The target is the Lar family restriction alleviation protein from Burkholderia.

Target sequence: MTHHTNDARACAHLGPCPFCGMKARLFPMWTNGFSVSCLHCEAEGPMRQTEPEAIEAWNRRANLPPQKLDTPLTLVLPYPISANRYWKSFNLGKRIMTAPSSEAKAYKQQVGWLLRAAGVREAIKGRVQVDIVLYAKRPQDWQKRMREFGAHWDDTVQRIDLDNARKCLYDSLKEIAFEDDFWIWKDSGEVAEPDAHGARVVVTITPIVVEQPQAAMFA

Starting minibinder sequence: MFKKIYHATMRIVEKNLDLPPEEVLEKIEEWYKKFVKDSDVEISEEDENFYDILLLNLKIFLKRRKKER

Every structure and binding effect described here is computed, not measured.

## Tyrosine at position 61

Is Phe61→Tyr, in the binder's third helix, expected to raise or lower affinity? It is expected to raise it, and this mutant becomes the best design so far.

The phenylalanine rests against the target's Leu64, Pro65 and Ala118. Tyrosine fills the same spot, reaches Gln67 and Gly119, and hydrogen-bonds to the backbone of Pro65. Nearby, binder Arg64 gains a hydrogen bond to target Gln67. The added hydroxyl probably helps by giving the ring a polar anchor.

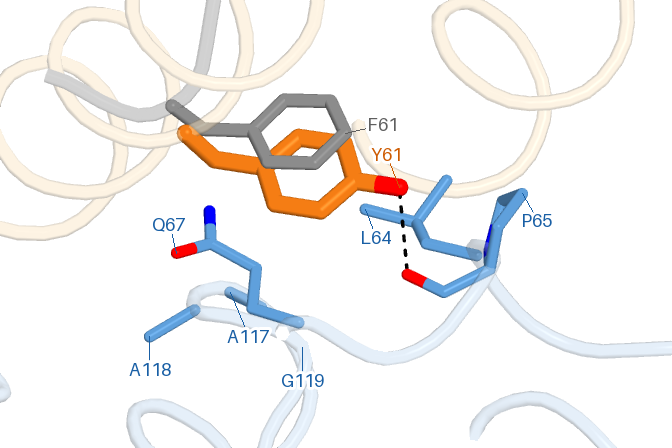
Phe61→Tyr beside target Leu64, Pro65 and Ala118, with the old side chain gray, the new one orange and target residues blue. In every panel, a dashed line is a polar contact in that particular model; the text goes by what most predictions agree on, which may be fewer bonds.

## Acids at 56 and 64

Could Leu56→Glu/Arg64→Asp give the binder a tighter hold? No, the predicted hold stays similar, and neither swap is kept.

Both sit in the third helix. Glu56 still touches target Val76 but loses leucine's contact with His197. Asp64 keeps a hydrogen bond to target Gln67 while giving up arginine's bonds to Thr71 and the Pro72 backbone, which suggests those bonds are dispensable.

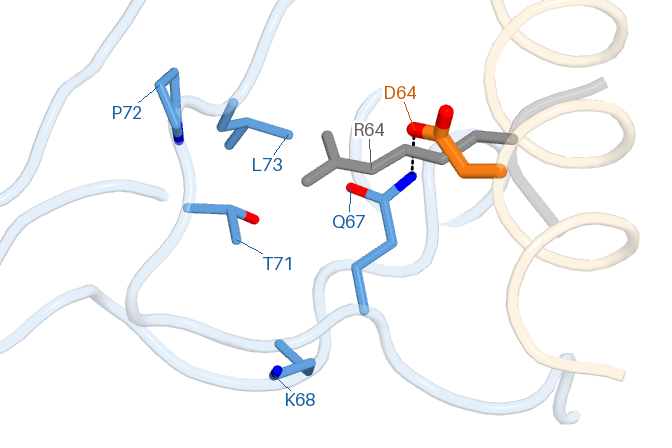
Arg64→Asp with target Gln67, Thr71 and Pro72.

## Leucines at 11 and 64

In the model, does Arg11→Leu/Arg64→Leu tighten or loosen the complex? Neither, so both arginines stay.

In the first helix, Leu11 removes a positive charge near target Arg61 but finds no lasting contact of its own. Leu64 leans on target Gln67 without arginine's hydrogen bonds. Relief from repulsion might offset the lost bonds, or both changes may matter little.

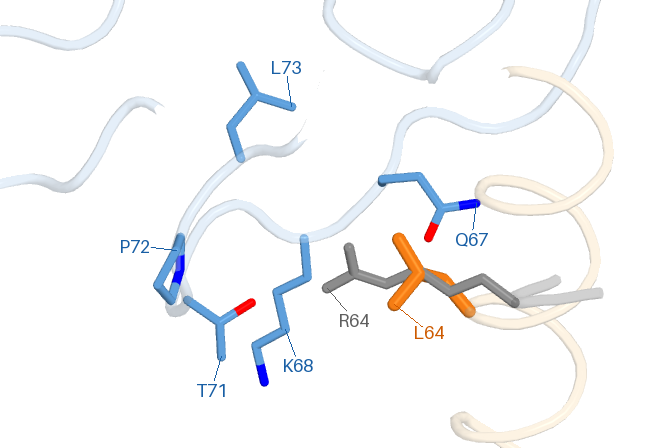
Arg64→Leu with target Gln67, Thr71 and Pro72.

## Histidine at position 61

Suppose Tyr61→His were present: would this be a poorer binder? No, it is predicted to be about as good, and tyrosine remains.

The smaller ring leaves the target loop around Pro65 for Ala117 and Ala118, hydrogen-bonding to the backbone of Ala118. Histidine and tyrosine can both offer the target backbone a hydrogen bond that phenylalanine cannot, which may be why they fare alike.

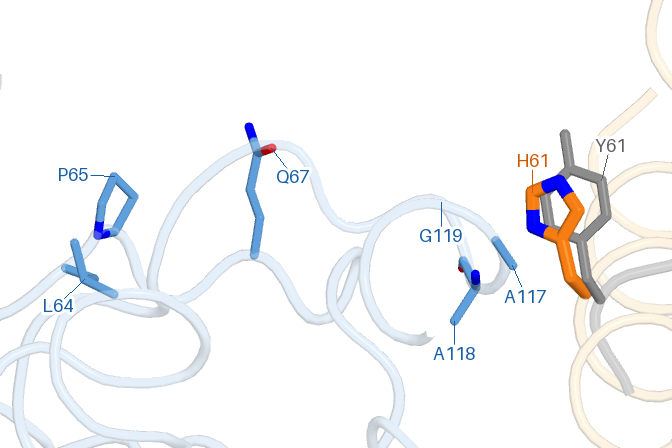
Tyr61→His with target Pro65, Ala117 and Ala118.

## Aspartate at 13, tyrosine at 56

What should Val13→Asp/Leu56→Tyr do to complex formation? It is predicted to disfavour it, so the pair is dropped.

In the first helix, Asp13 trades valine's nonpolar contact with target Leu64 for a salt bridge to Arg61. Tyr56 keeps target Val76 but loses His197. The binder shifts, and its Met10 also parts from target Leu64. The salt bridge may not repay the lost hydrophobic contact, though either swap could be responsible.

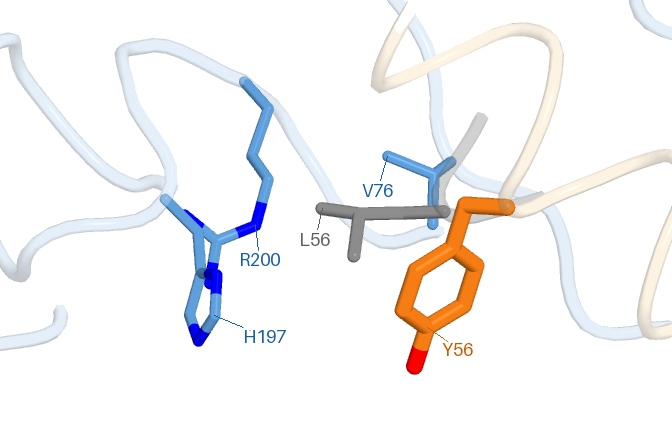
Leu56→Tyr with target Val76, His197 and Arg200.

## Threonine at 6, methionine at 45

Is Tyr6→Thr/Glu45→Met expected to enhance or reduce affinity? It is expected to do neither, and the best design so far stands.

Thr6, in the first helix, still meets target Phe19 and Trp113 but lacks tyrosine's hydrogen bonds to their backbones. Met45, in the third, gives up the salt bridge to target Lys137. Binder Tyr61 also loses its backbone bond to the target. The contacts do not explain why all this costs so little.

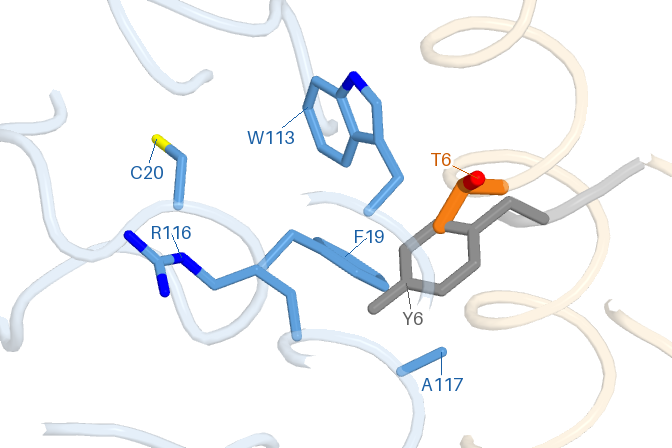
Tyr6→Thr with target Phe19 and Trp113.

## Leucine at 11, serine at 17

Could Arg11→Leu/Leu17→Ser strengthen the binder's grip? No, the computed grip is looser, and the mutant is set aside.

Leu11 only grazes target Arg61, where arginine placed a like charge. In a binder loop, the small, polar Ser17 loses leucine's contact with target Pro65, and binder Met10 and Val13 both let go of target Leu64. Since Arg11→Leu was tolerated in another pair, suspicion falls on the serine, but it is not tested alone.

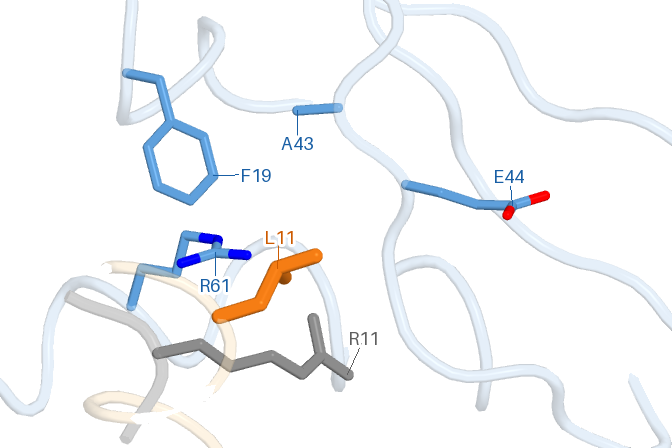
Arg11→Leu with target Phe19 and Arg61.

## Valine at position 6

Does Tyr6→Val tighten or loosen the modelled complex? It leaves it about the same, and the swap is not carried forward.

Valine touches target Trp113 but loses the contact with Phe19 and the hydrogen bonds to both residues' backbones. Together with the threonine mutant, this suggests that position 6 needs neither a ring nor those bonds.

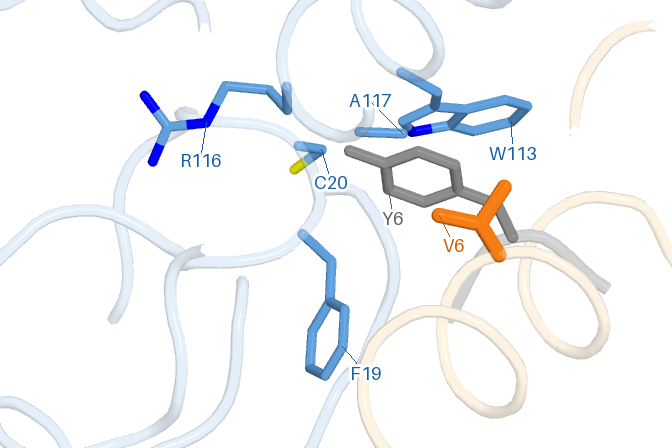
Tyr6→Val with target Phe19 and Trp113.

## Phenylalanine at position 57

Would the binder be poorer with Asn57→Phe? Yes, it is predicted to be far poorer, so asparagine stays.

From the middle of the third helix, Asn57 lies against target Val76 and hydrogen-bonds to its backbone. Phenylalanine's side chain cannot make that bond and meets target Ala117 and Ala118 instead. The binder moves, and its Glu45 loses the salt bridge to target Lys137. The likely cause is a bulky ring replacing a compact polar anchor on the target's strand.

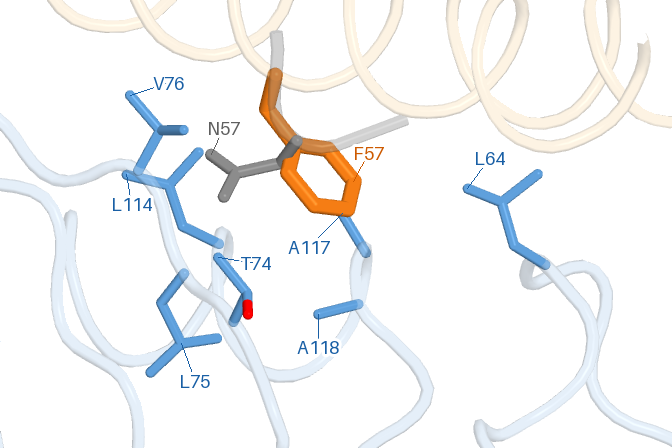
Asn57→Phe with target Val76, Ala117 and Ala118.

## Methionine at 56, isoleucine at 58

How should Leu56→Met/Leu58→Ile affect complex formation? It is predicted to favour it, and both swaps join Tyr61 in the best design so far.

The long, flexible Met56 keeps leucine's contacts with target Val76 and His197 and extends to Arg200. Ile58 only brushes target Ala117, which leucine sat against. Along the same helix, binder Asn57 picks up target Ala117 and Ala118, and binder Ile60 picks up Thr74, although some first-helix contacts disappear. The third helix may be better seated, but the credit cannot be divided between the swaps.

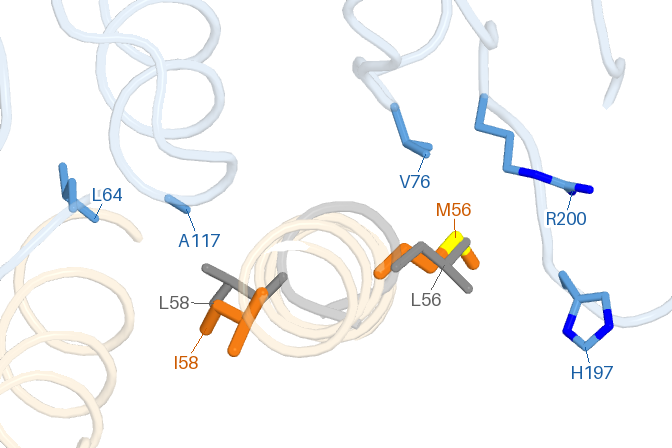
Leu56→Met/Leu58→Ile with target Val76, Ala117, His197 and Arg200.

## Lysine at position 2

Is Phe2→Lys expected to help or hurt affinity? It is expected to help, and the swap is added to the best design so far.

At the start of the first helix, phenylalanine touches target Gln110 and Trp113, whereas lysine touches only Gln110. No new contact explains the gain. A charged, flexible side chain may simply suit this end of the helix better.

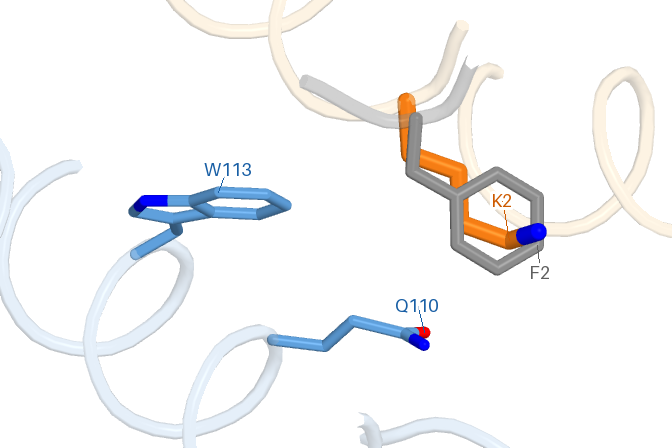
Phe2→Lys with target Gln110 and Trp113.

## Methionine at position 53

Could Ile53→Met tighten the hold on the target? No, the modelled hold is similar, and isoleucine is retained.

From the third helix, both side chains nestle against target Val76, Leu77, Pro78 and Leu114, though methionine misses Arg200. This hydrophobic patch seems to accept either shape.

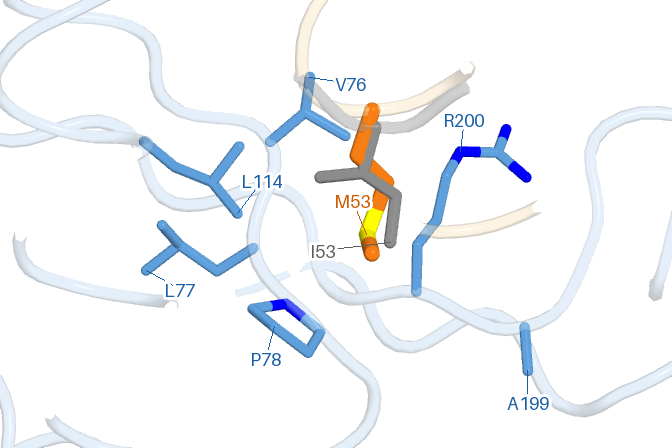
Ile53→Met with target Val76, Leu77, Pro78 and Leu114.

## Glutamine at position 3

In the model, does Lys3→Gln make the complex tighter or looser? Neither, and lysine keeps its place.

Lys3, in the first helix, touches target Cys41 and Trp113 and forms a salt bridge with Glu42. Neutral glutamine retains only the Trp113 contact. The bridge appears to add little, as is common when water competes for the charges.

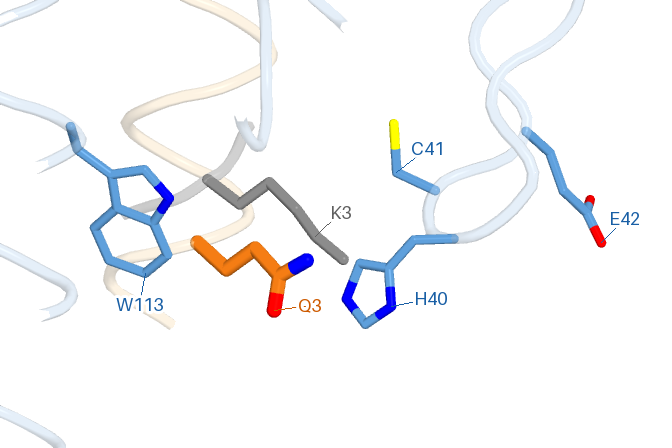
Lys3→Gln with target Cys41, Glu42 and Trp113.

## Threonine at position 57

Suppose the binder carried Asn57→Thr: would it bind less well? No, it is predicted to bind about as well, and the swap is not adopted.

Threonine preserves the hydrogen bond to the backbone of target Val76 while resting against Ala117 and Ala118. Phenylalanine also reached those alanines, so the backbone bond, a compact size or both probably make the difference.

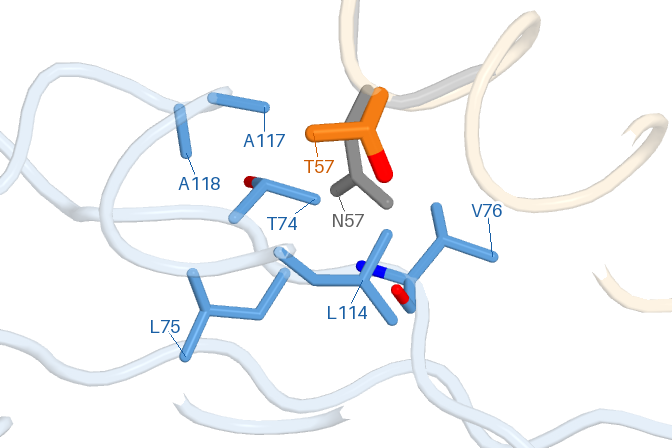
Asn57→Thr with target Val76, Ala117 and Ala118.

## Phenylalanine at position 54

What does Leu54→Phe mean for complex formation? The complex is predicted to be less favoured, so leucine stays.

The ring keeps leucine's contact with target Leu114 and adds Ala117. Farther along the third helix, however, binder Tyr61 no longer lies against target Leu64 and Pro65. The extra bulk may lever the helix away from that loop.

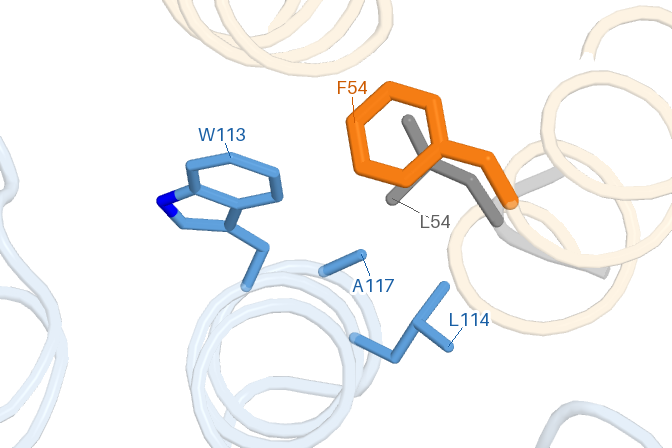
Leu54→Phe with target Trp113, Leu114 and Ala117.

## What this target wants

The best design overall carries Phe2→Lys/Leu56→Met/Leu58→Ile/Phe61→Tyr and is predicted to bind far better than the starting one.

Final sequence: MKKKIYHATMRIVEKNLDLPPEEVLEKIEEWYKKFVKDSDVEISEEDENFYDILLMNIKIYLKRRKKER

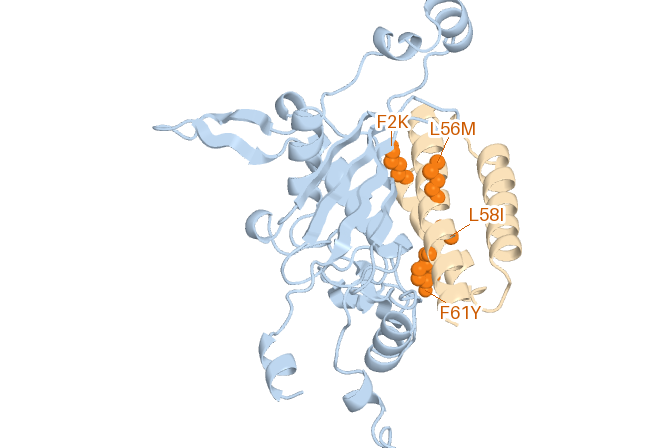
The final complex, with the target pale blue, the binder pale orange and the side chains that differ from the start as orange spheres.

The predictions favour an interface built around the binder's third helix. Position 57 suits a compact side chain that hydrogen-bonds to the backbone of target Val76, and position 61 suits a ring that can bond to the backbone at target Pro65 or Ala118. Hydrophobic side chains at 50, 53 and 54 cover target Leu114, while Met56 and Ile58 are favoured as a pair.

In the binder's first helix, lysine is preferred to phenylalanine at position 2. Positions 3, 6, 45 and 64 appear forgiving, even when hydrogen bonds or salt bridges go. The predictions argue against phenylalanine at 54 and especially at 57. More tentatively, since the evidence comes from paired swaps, they also discourage polar replacements for binder Val13 and Leu17, near the target's Leu64 and Pro65.